The target is large ribosomal subunit protein uL29 from Chloroflexota.

Target sequence: MKAEEIRALKIEELAKQLEEARQELFNLRFRAATRQLVNHREIPRVRRNIARLKTIIRERELGIR

Starting binder sequence: LRLTEEKLREILRMFGEFLEEYGEVSGADAKVNFESIFEVVFEDDGASEDDIQALLREAMRALASIPDDRIMSPEEAERAFEREARKLL

Structure prediction before any mutation:
């Protein structure tokens, strides 16, 4: 999801998206540890998405953007 | 918990990618983005929240030399943040 799309979301939806992404990362790590993960690019993708979500949530807390 | 060369390079790679999306960025905005990336990288390693926040506090103290109102290009911000964060290695 692009930063523009994430900035359009309400704060409640941002928190939901962050929690969902954290759960997704946990599941991906579990699959990698049990050798069930096929596409190893998924972990970096989800990590970047989490970082983007945290940044935008923090920006709203600080009143910038 | 310590910042290693490997972790710093991973953090800076993600930081550079995000900065390219933003273009020019203030020191304050760059610090928020760096903080988020820093947390993700160490959370992914399973570090405790207390340990992450302690190391992050040290990192942000080092980055305080970069003025919040300084406007930087992506390349300038990456160089400035790398220079200050390397003091933690």

All structures and binding effects described here are computed predictions, and however plausible, none has been measured.

## Position 32

The binder's Val32 rests against the target's Thr55 and Arg58. What follows from changing valine 32 to serine?

The substitution is expected to hurt, so valine stays. The variant cannot be placed reliably on the target, but small, polar serine probably gives up useful nonpolar contact.

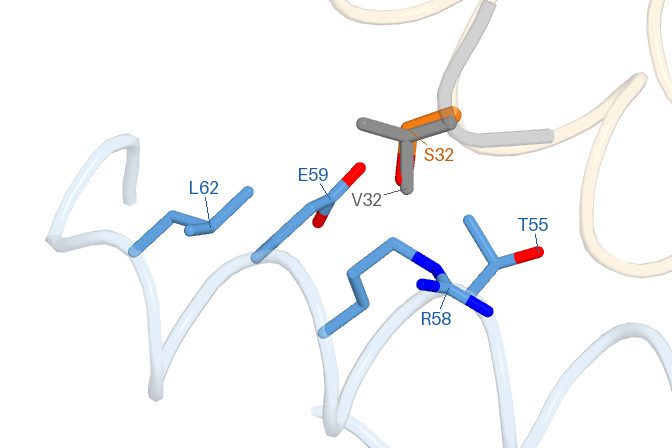
Valine 32 (gray) to serine (orange), with target residues Thr55, Arg58, Glu59 and Leu62 in blue. In every panel, a dashed line is a polar contact in that particular model; the description keeps to bonds found in a majority of the models.

## Position 36

Binder Ser36 lies against target Ala51, Lys54 and Thr55, hydrogen bonding to the backbone and side chain of Thr55. How does serine 36 to tyrosine fare?

It comes out far behind in the prediction and is dropped. No dependable complex emerges; the ring is probably too large for this close approach between helices.

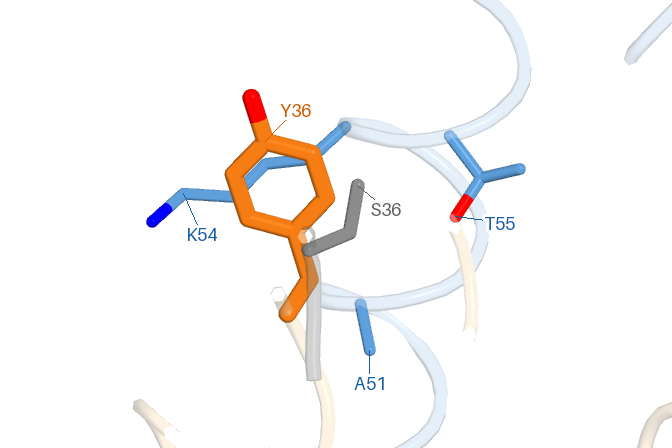
Serine 36 to tyrosine, beside target Ala51, Lys54 and Thr55.

## Position 21

Glu21, on the binder's first helix, forms a salt bridge with target Arg52. What does glutamate 21 to arginine do?

It is predicted to be deleterious, and glutamate is retained. The bound arrangement is uncertain, though reversing the charge presumably turns attraction to Arg52 into repulsion.

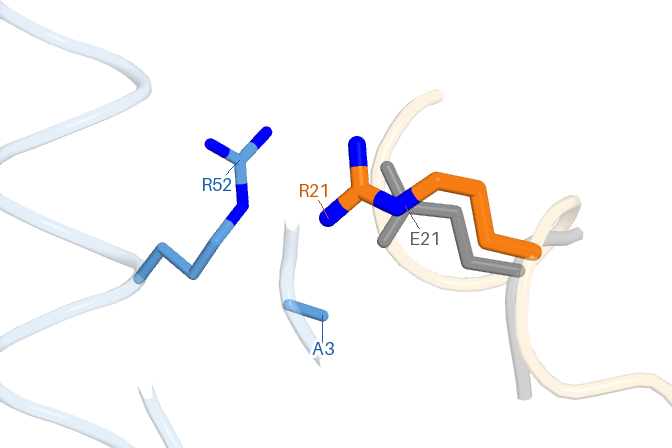
Glutamate 21 to arginine, with target Ala3 and Arg52.

## Position 18

Binder Phe18 packs against target Arg48, Ala51 and Arg52. What is the effect of phenylalanine 18 to glutamine?

This variant comes out ahead in the prediction and becomes the best design so far. Gln18 hydrogen bonds to target Thr55, and binder Tyr22 gains packing and a hydrogen bond with target Arg7. The binder's Met14, Asn33 and Val40 lose interactions with target Arg48, Thr55 and Arg47, respectively. An amide may suit these polar surroundings better than a ring.

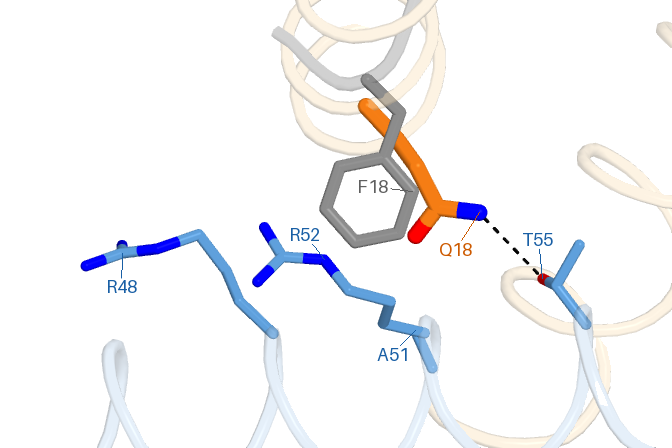
Phenylalanine 18 to glutamine, among target Arg48, Ala51, Arg52 and Thr55.

## Position 40

Val40, on the binder's second helix, now sits against target Ile50, Ala51 and Lys54. How does valine 40 to asparagine compare?

It is expected to hurt badly, so valine remains. There is no trustworthy model of the complex, but a polar amide is probably a poor partner for this nonpolar patch.

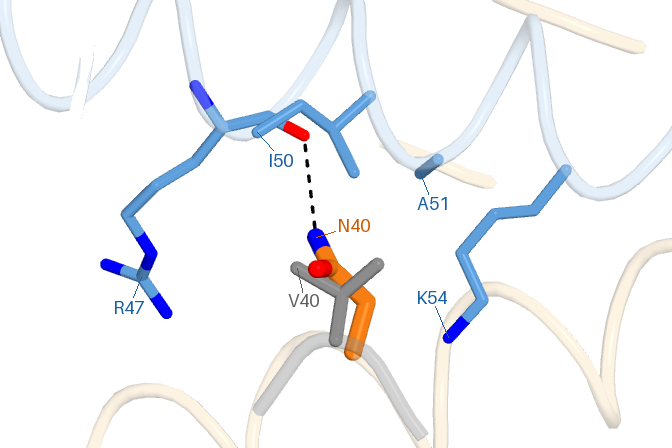
Valine 40 to asparagine, facing target Arg47, Ile50, Ala51 and Lys54.

## Position 41

Binder Val41 only grazes target Arg47. What happens on changing valine 41 to tyrosine?

The substitution is predicted to be strongly deleterious and is discarded. The variant has no reliable placement, and valine's slight contact does not explain so large an effect.

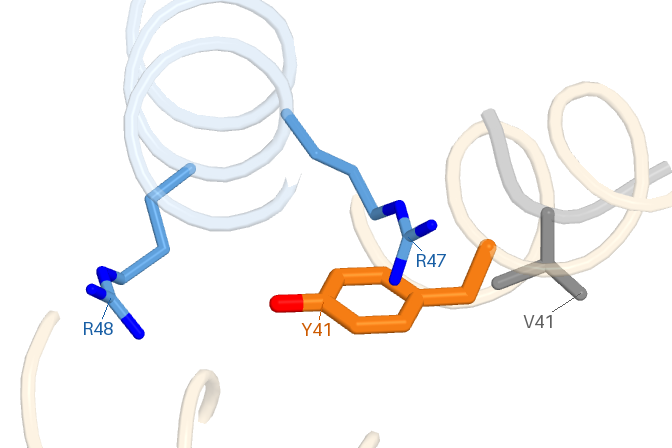
Valine 41 to tyrosine, near target Arg47 and Arg48.

## Position 33

Binder Asn33 makes only glancing contact with target Thr55 and Glu59. What comes of asparagine 33 to alanine?

It is predicted to be neutral and is not carried forward. Ala33 still brushes Thr55, while binder Tyr22 loses its contacts with target Arg7. The Asn33 amide apparently contributes little.

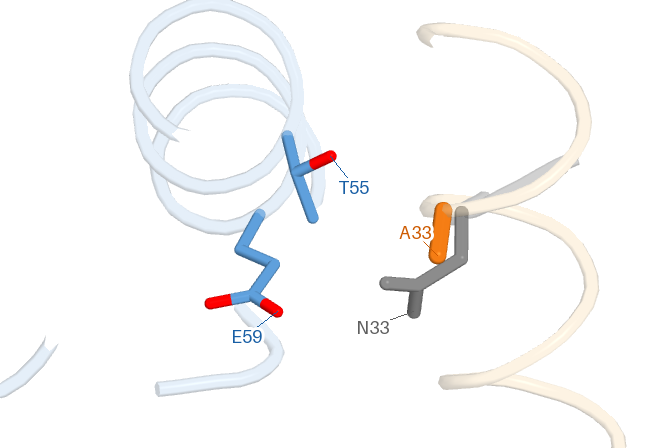
Asparagine 33 to alanine, with target Thr55 and Glu59.

## Position 40 again

Binder Val40 still meets target Ile50, Ala51 and Lys54. Where does valine 40 to arginine leave the design?

The variant comes out far behind in the prediction and is set aside. Its position on the target is unresolved, but a long, positive side chain likely fits poorly on a nonpolar patch flanked by target Arg47 and Lys54.

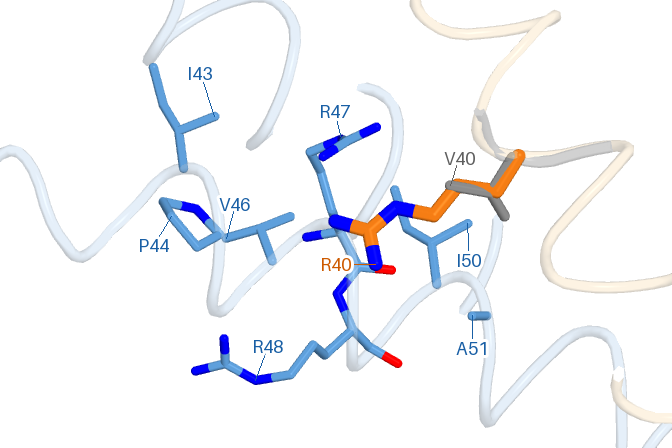
Valine 40 to arginine, laid onto the earlier design's pose, near target Arg47, Arg48, Ile50 and Ala51.

## Position 29

In the best design so far, binder Asp29 forms a salt bridge with Arg65 in the target's terminal loop. What does aspartate 29 to tryptophan bring?

It is expected to hurt and is not kept. Trp29 lies against target Thr55, Glu59, Ile64 and Arg65 and hydrogen bonds to Glu59, while binder Val32 and Asn33 also gain contacts. However, binder Gln18 loses its hydrogen bond to target Thr55, and binder Val40 its packing with target Lys54. These losses may outweigh the gains.

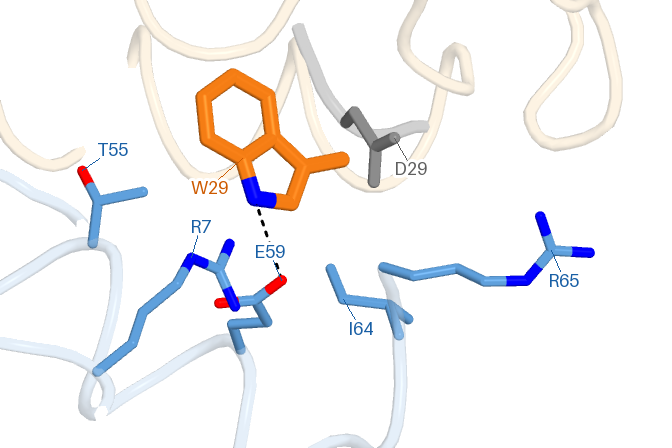
Aspartate 29 to tryptophan, among target Thr55, Glu59, Ile64 and Arg65.

## A return to position 40

With binder Val40 against target Ile50, Ala51 and Lys54, how does valine 40 to isoleucine, one carbon larger, perform?

It is predicted to be deleterious, so valine stays. Ile40 packs only against Ile50, and binder Asn33 gains contact with target Thr55. Alongside asparagine and arginine, this suggests that the site selects for shape as well as nonpolar character.

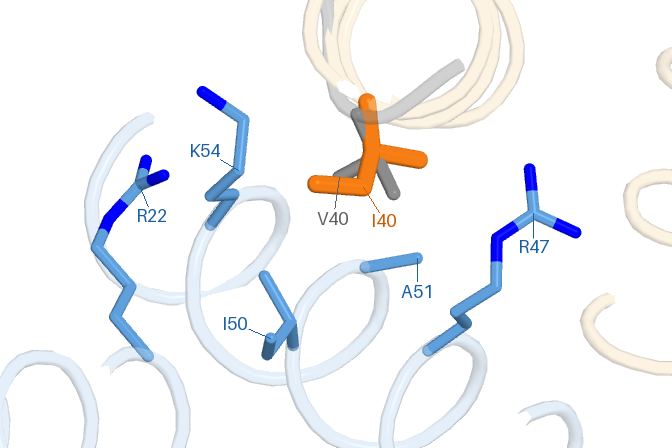
Valine 40 to isoleucine, facing target Ile50, Ala51 and Lys54.

## Position 44

Binder Asp44 forms salt bridges with target Arg29 and Arg47 and leans on the latter. What results from aspartate 44 to glutamate?

The variant comes out level in the prediction, and aspartate is retained. Glu44 preserves both bridges and also reaches target Leu25, while binder Arg13 no longer sits near target Arg48. Charge seems to matter more here than length.

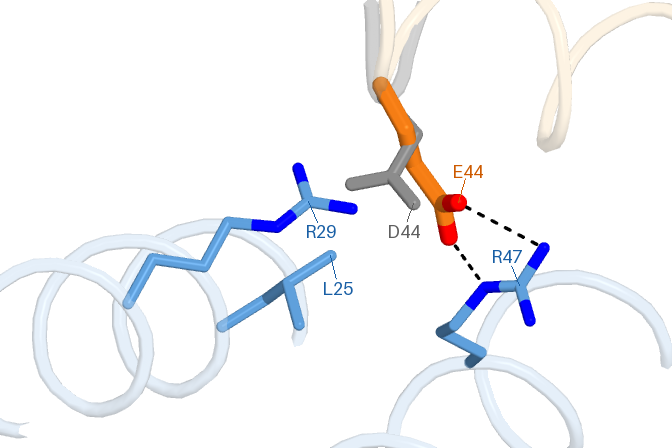
Aspartate 44 to glutamate, with target Leu25, Arg29 and Arg47.

## Position 22

Binder Tyr22 hydrogen bonds to target Arg7 and rests against both Arg7 and Arg65. How does tyrosine 22 to methionine turn out?

It comes out behind in the prediction and is dropped. Met22 finds no lasting contact with the target. Binder Gln18 trades its hydrogen bond with target Thr55 for one to the Arg48 backbone, and binder Glu17 and Val32 gain contacts. Methionine probably offers too little to this charged region.

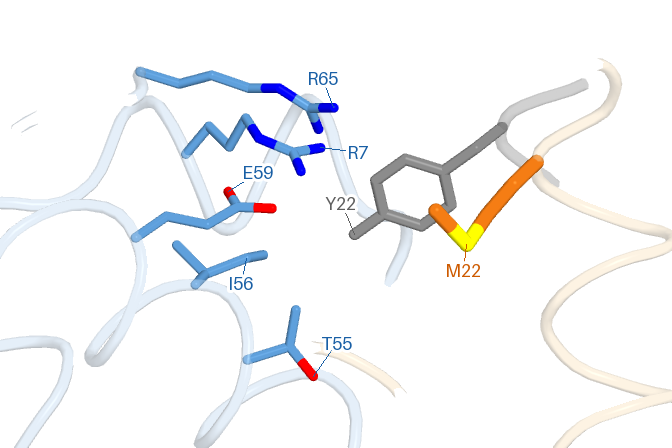
Tyrosine 22 to methionine, near target Arg7, Thr55, Glu59 and Arg65.

## Position 33 again

Binder Asn33 still just skims target Thr55 and Glu59. What is expected of asparagine 33 to phenylalanine?

The substitution is predicted to be deleterious, so asparagine remains. Phe33 settles against Thr55, binder Tyr22 loses its packing with target Arg7, and binder Arg13 moves away from target Arg48. Since alanine loses that same packing without penalty, the contacts give no clear explanation; bulk may be the problem.

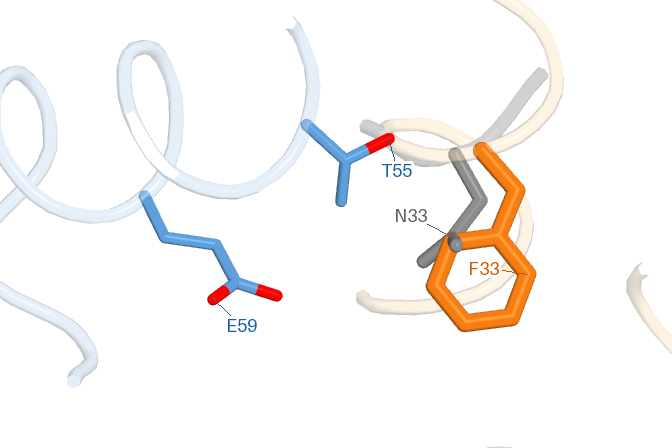
Asparagine 33 to phenylalanine, beside target Thr55 and Glu59.

## Position 14

Met14, on the binder's first helix, lies against target Arg47. What does methionine 14 to tyrosine do?

It is expected to hurt severely and is discarded. No convincing bound structure results, but a rigid ring may not fit where flexible methionine does.

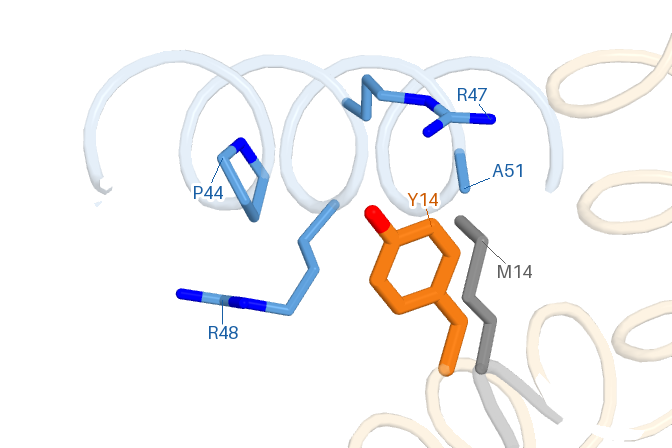
Methionine 14 to tyrosine, with target Pro44, Arg47, Arg48 and Ala51.

## Position 29 again

Binder Asp29 remains paired with target Arg65. What follows from aspartate 29 to arginine?

The substitution is predicted to be beneficial and joins Gln18 in the best design so far. The binder's Arg29 forms a salt bridge with target Glu59 and packs against Ile64 and Arg65. Binder Tyr22 gains a hydrogen bond to Glu59, while binder Val32 and Val40 gain packing with target Thr55 and Arg47, respectively. Tryptophan also reaches Glu59, so the complementary charge probably makes the difference.

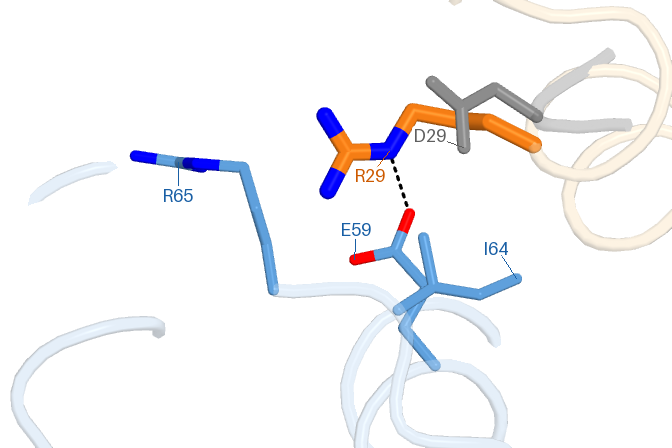
Aspartate 29 to arginine, beside target Glu59, Ile64 and Arg65.

## Position 22 again

Binder Tyr22 now hydrogen bonds to target Arg7 and Glu59 and rests on Arg7. How does tyrosine 22 to glutamate compare?

It is expected to help and is kept. Glu22 forms salt bridges with target Arg7 and Arg52 and packs against the latter. Binder Gln18 gains a hydrogen bond from its backbone to Arg52, although binder Val40 loses its packing with target Arg47. The likely advantage is a negative charge between two arginines, which neither tyrosine nor methionine supplies.

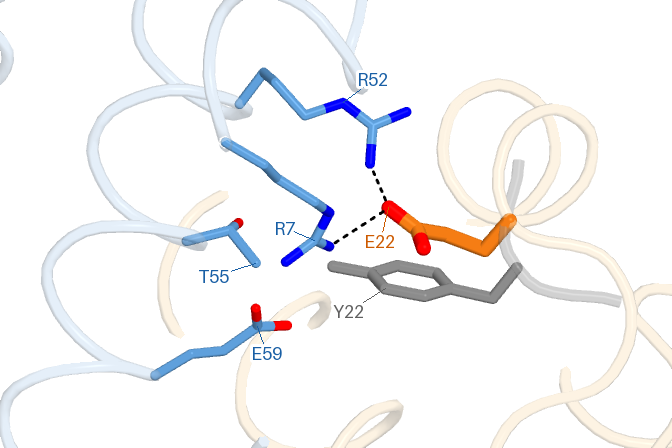
Tyrosine 22 to glutamate, among target Arg7, Arg52, Thr55 and Glu59.

## What the target wants

The best design overall combines phenylalanine 18 to glutamine, tyrosine 22 to glutamate and aspartate 29 to arginine. It comes out far ahead of the start in the prediction, with a confidently modelled interface.

Final binder sequence: LRLTEEKLREILRMFGEQLEEEGEVSGARAKVNFESIFEVVFEDDGASEDDIQALLREAMRALASIPDDRIMSPEEAERAFEREARKLL

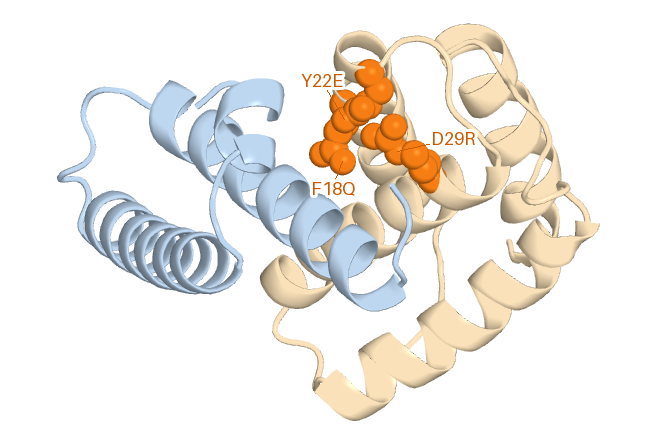
The whole final complex, with the target pale blue, the binder pale orange and the side chains that differ from the start as orange spheres.

The predictions favor a largely acidic binder face against this positively charged target. On the binder's first helix, Glu10 pairs with target Arg47, Glu21 with target Arg52, and Glu22 with target Arg7 and Arg52. On the second, Glu35, Glu39, Glu43 and Asp44 between them engage target Arg58, Lys54, Arg22, Arg29 and Arg47, with either acid serving at 44. Binder position 29 is the exception, favoring an arginine that reaches target Glu59 despite nearby positive charges.

Between these charges, the predictions favor a close fit: compact, nonpolar valines at binder positions 32 and 40, flexible methionine at 14, and glutamine at 18 and small serine at 36 to hydrogen bond with target Thr55. They disfavor large aromatic rings at binder positions 14, 29, 33, 36 and 41, positive charge at 21, methionine at 22, polar side chains at 32 or 40, and even one extra carbon at 40.